The target is a DNA-binding protein from Pseudomonadota: MTTTNEIADKIAAEQSLTKAQAKTIVESVFKQITDAALAGAETSIPSFGKFKLKDTPEREGRNPATGATIKIAASKKLTFTPGKAVKDALNG

The starting antibody Fv, numbered sequentially along each chain: VH: QVQLVQSGAEVKKPGASVKVSCKASGYGATENVMHWVRQAPGQGLEWMGYIIMLDGLTKYHQNFKDRVTMTRDTSISTAYMELSRLRSDDTAVYYCARNNPFDQDSDAMYYWGQGTTVTVSS VL: DIVMSQSPSSLSASVGDRVTITCKSSQSLYDSEVKRNHLAWYQQKPGKSPKLLIYWASDLHSGVPDRFSGSGSGTDFTLTISSLQPEDFATYYCQQDYKNITFGQGTKLEIK

Folding the sequences together gives this model.
């Protein structure tokens, strides 16, 4: 499992940054992706994929035990869709 | 605005290797998928594979996968294609070509290098 | 590989003619996720690199004259030049990118 700290440590070494500076940069990248999504904007990482907020509106469902109609609350998901080149290369 | 400039013509003997470079300039130079396509004299276009410039992930056509290596150096916005164990039927013009990196679902090749002629002769 | 077959392999036409070139794939190129066809058209003049004309079967690339158009879906696709110009002398290729990448064999257009 690769962690944020491991990513930041590599950046720090490669770019002659402190580990704290590199970690702040990595965290800022993900904060900016989330902020854009909340503002209704996509973040496209060219040739890699895109992040966006998927809204699922409130809807009706059925209780499987009773058959009664129930309300399913609206929700938001931050989603990532890989670009075609990434998908194709992984599925060789 | 976007330019792909390839290395110069090469003459090689059978069994040798060739390494062609493709330097990208302009907007998005390190954000594309770089394809390599060759064209033998009087023939059509043959796709060889691609490299994703961002992370170096590659996909090769099965006809080339045991002889081709695609690499990149993002510090100079340059992709490389090396073809080993050359044969006379590898004589072709080799093109680099890039996608539109913002059209994530397509491999249409928006920009092409000028081509590099590789001649393999005994 | 998905086989791409172009027709005709060559043709001659006069300035002002309407020209059609067809491209047939061995499998459907329609992508139900994006609701578009994975088909592009290229123009290549002698001694030059290919140039993108059409992507997603019918979308005209920036800077390409609107006398060029693409149509079709599934396995059958057509490139049309509505009024042929002298600079349209070239070889035309279709390309699929649904699974790997395959080009058609090319159609050589000669202007009389």

All structures and effects on binding here are a prediction model's presumably reasonable guesses, not measurements.

Q: In CDR-H3, VH Q104 hydrogen-bonds to target S44 and the backbone of I45, G49 and K84, while VH D105 grazes target K84. Should I prioritize VH Q104->L/D105->V when choosing binders to make?

A: No, predicted binding falls. The model cannot place this variant confidently, so contacts offer no explanation, and neither swap can be blamed alone.

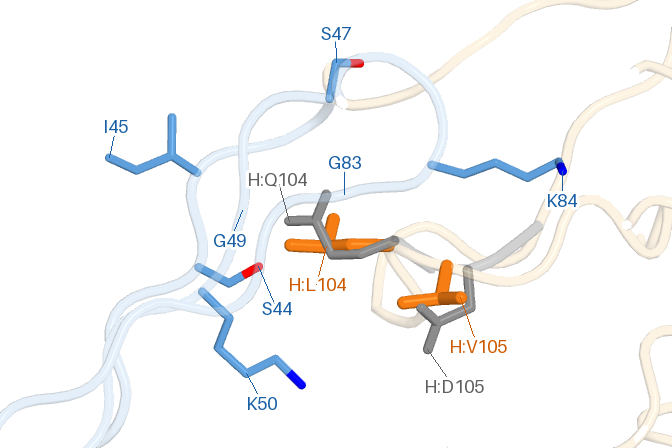
VH Q104->L/D105->V, with old side chains gray, new ones orange, and target S44, I45, S47, G49, K50, G83 and K84 blue. Here and below, any dashes link polar atoms that lie close in one sampled model; the text goes by what most predictions agree on, which may be fewer bonds.

Q: VH L57 in CDR-H2 rests against target A89 and L90, and VH P101 in CDR-H3 meets target P46 and bonds backbone to backbone with S47. Would VH L57->Y/P101->S bind any differently from the start?

A: Yes, it is predicted to bind more weakly. No reliable pose emerges, though tyrosine may be too bulky, or serine may loosen a loop that proline stiffens.

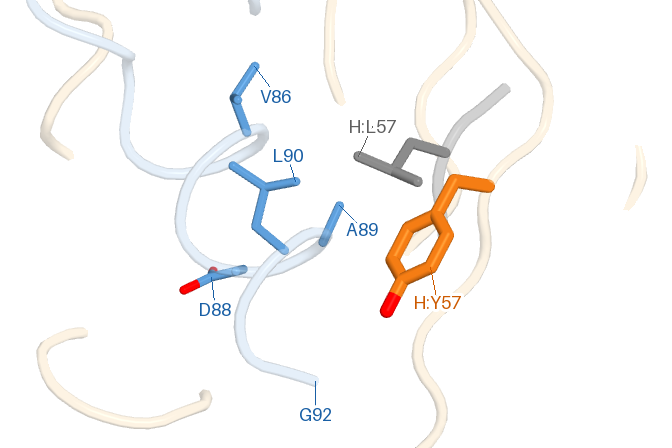
VH L57->Y beside target V86, D88, A89, L90 and G92.

Q: VH E31 in CDR-H1 leans on target P46, and its backbone bonds to target S47. Would VH E31->Y compromise the binder's hold?

A: Unlikely; the modelled hold stays about the same. Tyrosine keeps both contacts, which suggests neither needs the acid, although a backbone bond from VH V33 to target S47 disappears. The starting design stays.

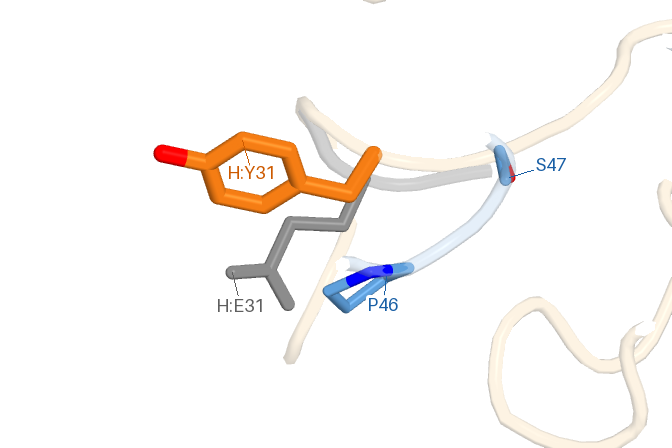
VH E31->Y with target P46 and S47.

Q: VH D107 in CDR-H3 forms a salt bridge with target K84 but also sits near the negative charge of target D88. Is VH D107->L positive, negative or null for affinity?

A: Positive, by prediction, and this becomes the best design so far. Leucine settles against target K84 and A85. VH N99 gains a hydrogen bond to target S47, and the VL Y98 backbone gains one to target K84, while VH V33 and Y50 lose some packing. Nonpolar contact and relief from charge repulsion probably outweigh the lost salt bridge.

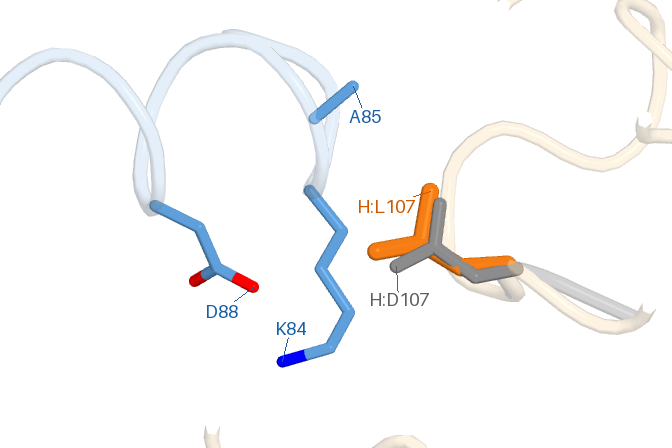
VH D107->L with target K84, A85 and D88.

Q: VH K59 in CDR-H2 lies along target D88 and A89, bonding to the D88 backbone. Should I prioritize VH K59->N?

A: There is no particular reason to; predicted binding is essentially unchanged, and lysine stays. The shorter asparagine touches only target A89. A new backbone bond from VL N100 to target D88 may offset the losses, which include VH L57's contact with target L90 and VL D97's bond to target K84.

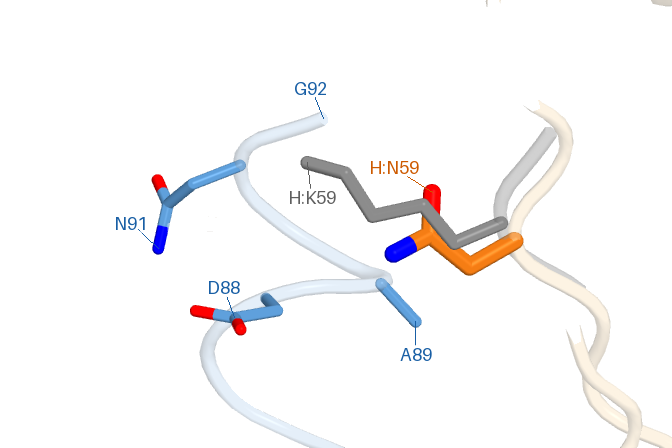
VH K59->N near target D88, A89, N91 and G92.

Q: Next door, VH T58 only brushes target A89. Would VH T58->V bind any differently from the best design so far?

A: Essentially no differently, in the model. Valine is similar in size and just as peripheral, so the hydroxyl seems to matter little. The swap is not kept.

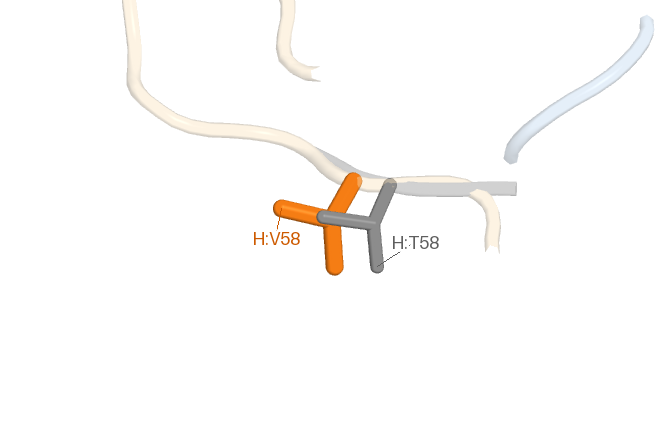
VH T58->V, with no target residue close enough to draw.

Q: VH L54 in CDR-H2 presses against target F48. Would VH L54->D compromise the hold?

A: Yes, the predicted hold weakens sharply, and no dependable pose remains. A likely reason is that aspartate removes nonpolar contact and puts a charge, costly to strip of water, beside a greasy ring.

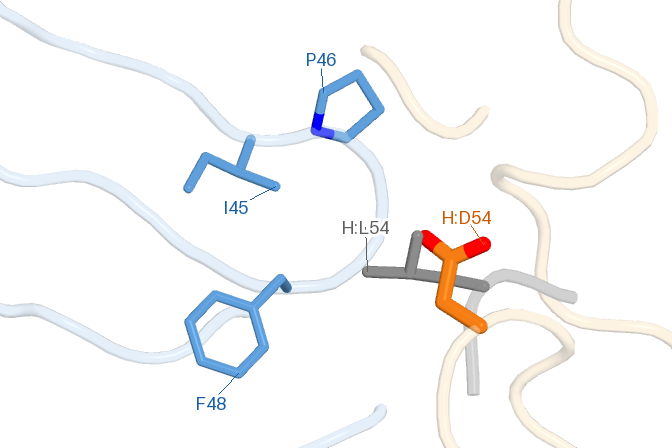
VH L54->D with target I45, P46 and F48.

Q: VH N32 in CDR-H1 skims target S47. VH Q104 now bonds to target S44 and the backbone of I45, S47, F48, G49 and K84, and lies against G49 and K50. How does VH N32->A/Q104->L rate for affinity?

A: Positive in the prediction, and both swaps carry forward. Alanine remains marginal, while leucine covers target P46, S47, G49, K50 and G83 and keeps the backbone bond to K84. VH N99 loses its bond to target S47.

Broad packing may repay the lost hydrogen bonds, but neither swap is tested alone. The same leucine appears in the first variant, so its partner swap or the presence of VH L107 probably matters.

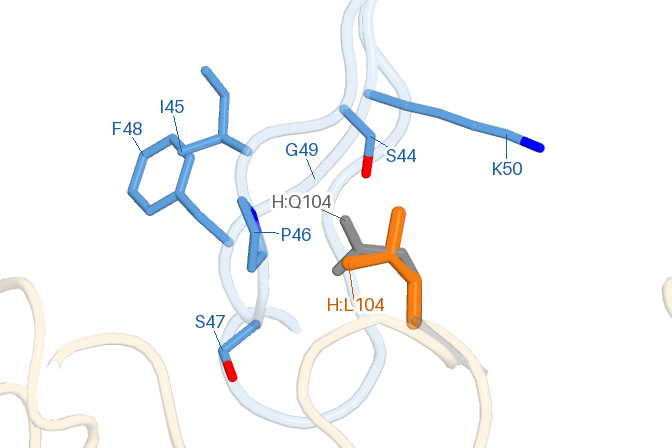
VH Q104->L against target S44 through K50.

Q: VH D55 in CDR-H2 hardly reaches target F48, and VL N100 in CDR-L3 has no lasting target contact. Should I prioritize VH D55->V/VL N100->D?

A: Yes, predicted binding rises, making this the best design so far. Valine nestles against target F48, while VL D100 makes no steady contact. VH N99 regains target S47, VH K59 shifts its packing from target D88 to G92, and VH L104 leaves target G83. A nonpolar neighbour for the ring is a plausible cause, though the two swaps cannot be separated.

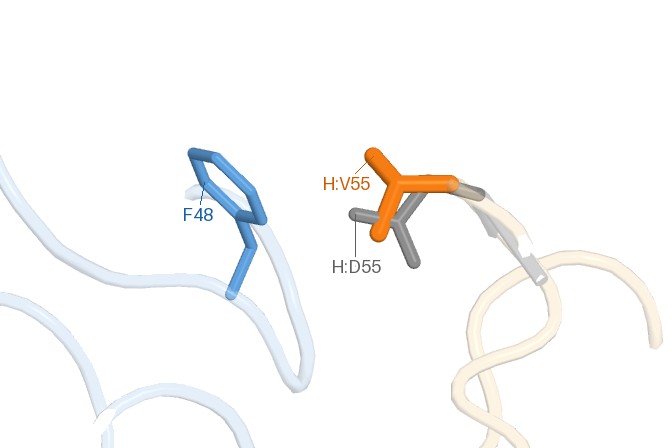
VH D55->V beside target F48.

Q: VH V55 now touches target F48, and VH L104 spans target P46, S47, G49 and K50. Would VH V55->N/L104->N change binding?

A: Yes, binding is expected to weaken. VH N55 scarcely meets the ring, and VH N104 trades its packing for hydrogen bonds to target S44 and the backbone of S47 and G49. VH L57, N99 and P101 each lose a contact too. Polar groups must give up bonds to water first, which may be why the new bonds do not compensate.

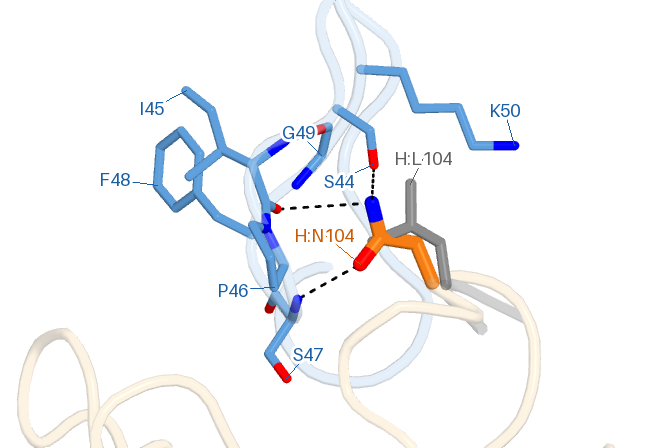
VH L104->N against target S44 through K50.

Q: In CDR-H3, VH N99 bonds to target S47, and VH P101 sits on target P46 while pairing with the S47 backbone. Would VH N99->T/P101->Y compromise the hold?

A: Yes, the model expects it to. Threonine falls short of bonding to target S47, and tyrosine keeps P46 but loses the backbone bond. VH F102 and L104 also come off target P46, perhaps because the large ring displaces them or the loop needs proline's shape.

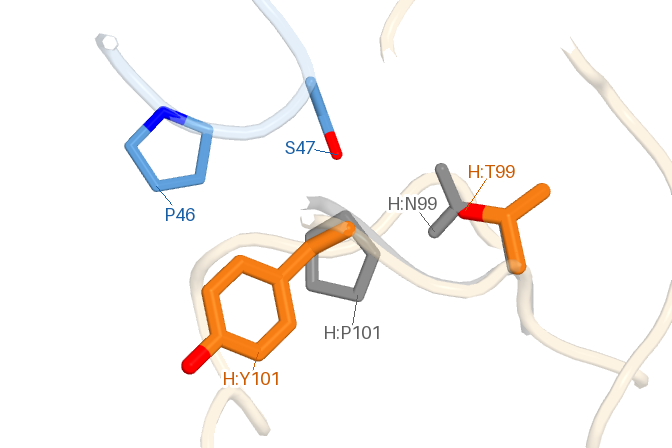
VH N99->T/P101->Y with target P46 and S47.

Q: VH L57 now fits against V86, A89 and L90 on a target helix. Is VH L57->D positive, negative or null for affinity?

A: Negative, as computed. Aspartate holds none of these contacts, presumably because a short, charged side chain suits this nonpolar patch poorly.

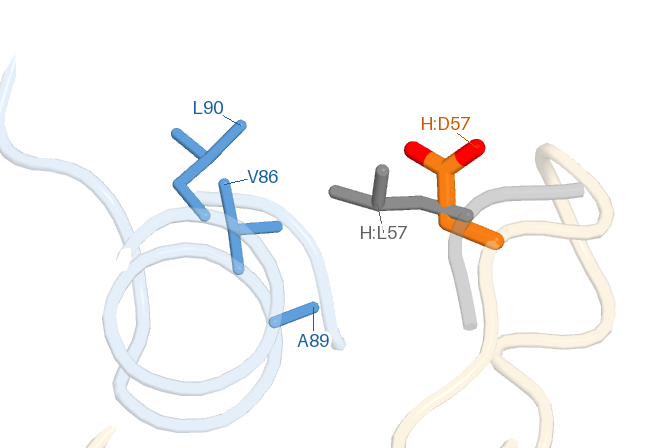
VH L57->D with target V86, A89 and L90.

Q: VH Y50 in CDR-H2 touches target A85 and bonds to its backbone. VL D97 in CDR-L3 bonds to target K84 through its own backbone. Should I prioritize VH Y50->L/VL D97->I?

A: No, modelled binding falls. VL I97 keeps the backbone bond, but VH L50 loses steady contact, and the packing of VH L57 and K59 shifts. Losing tyrosine's reach and hydroxyl is a plausible cause, though the VL swap may contribute.

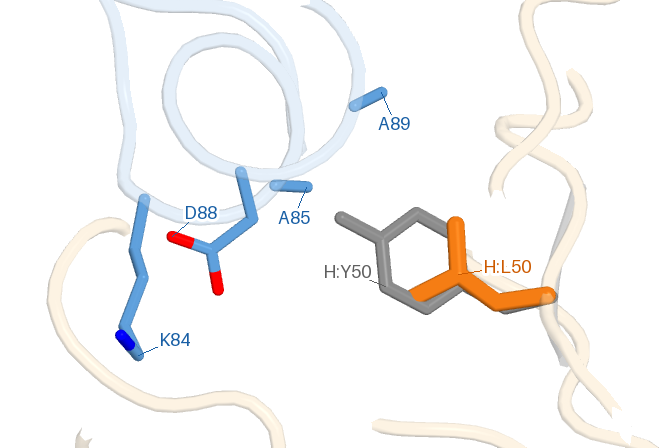
VH Y50->L near target K84, A85, D88 and A89.

Q: VH L57 covers target V86, A89 and L90, and VH L104 covers target P46, S47, G49 and K50. Would VH L57->I/L104->S bind any differently?

A: Yes, more weakly in the prediction. Isoleucine only brushes target A89, serine keeps just the backbone bond to target K84, and VH N99 lets go of target S47. Serine is probably too small, and isoleucine's different branching may spoil the fit despite its similar chemistry.

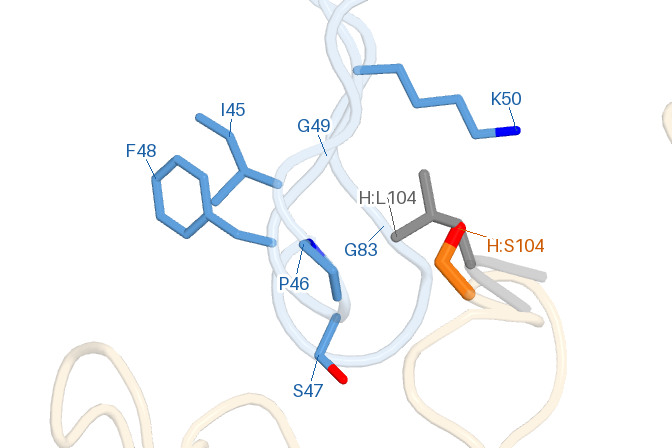
VH L104->S with target I45 through K50 and G83.

Q: VH E31 still contacts target P46 and S47, while VL K99 in CDR-L3 has no consistent target partner. How does VH E31->I/VL K99->W rate for affinity?

A: Negative, according to the model. Isoleucine preserves both contacts and tryptophan gains none. The bond from VH N99 to target S47 disappears, but an improved variant loses it too, so the contacts do not clearly explain the drop.

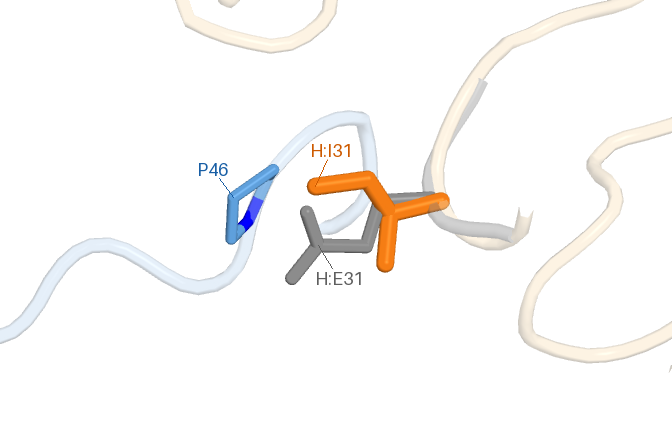
VH E31->I beside target P46.

The best design overall carries VH N32->A/D55->V/Q104->L/D107->L and VL N100->D, and is predicted to bind far better than the start, with a confidently modelled interface.

Its sequence: VH: QVQLVQSGAEVKKPGASVKVSCKASGYGATEAVMHWVRQAPGQGLEWMGYIIMLVGLTKYHQNFKDRVTMTRDTSISTAYMELSRLRSDDTAVYYCARNNPFDLDSLAMYYWGQGTTVTVSS VL: DIVMSQSPSSLSASVGDRVTITCKSSQSLYDSEVKRNHLAWYQQKPGKSPKLLIYWASDLHSGVPDRFSGSGSGTDFTLTISSLQPEDFATYYCQQDYKDITFGQGTKLEIK

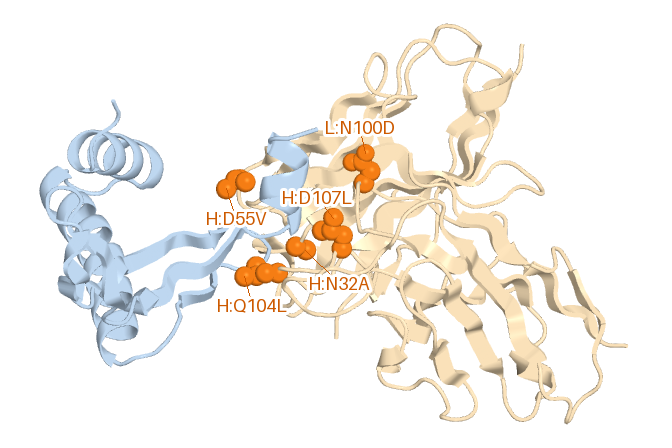
The final complex, with the target pale blue, the binder pale orange and side chains that differ from the start as orange spheres.

The predictions favor a binder that lays nonpolar side chains over two patches of this target. On the target stretch from P46 to K50, they favor leucine at VH 104, proline and phenylalanine at VH 101 and 102 against target P46, and nonpolar residues at VH 54 and 55 near target F48. On the target helix from K84 to L90, they favor leucines at VH 57 and 107. Several of these preferences rest on paired swaps or on contacts alone.

Hydrogen bonds frame that packing. Asparagine at VH 99 reaches target S47, tyrosine at VH 50 reaches the target A85 backbone, and the backbones of VH L104, VL D97 and VL Y98 hold target K84. VH 31, 58 and 59 each tolerate the single swap tried.

The predictions most clearly disfavor aspartate at VH 54, 57 and 107, even where it makes a salt bridge. More tentatively, they argue against small polar residues at VH 104 and against replacing VH P101 or Y50.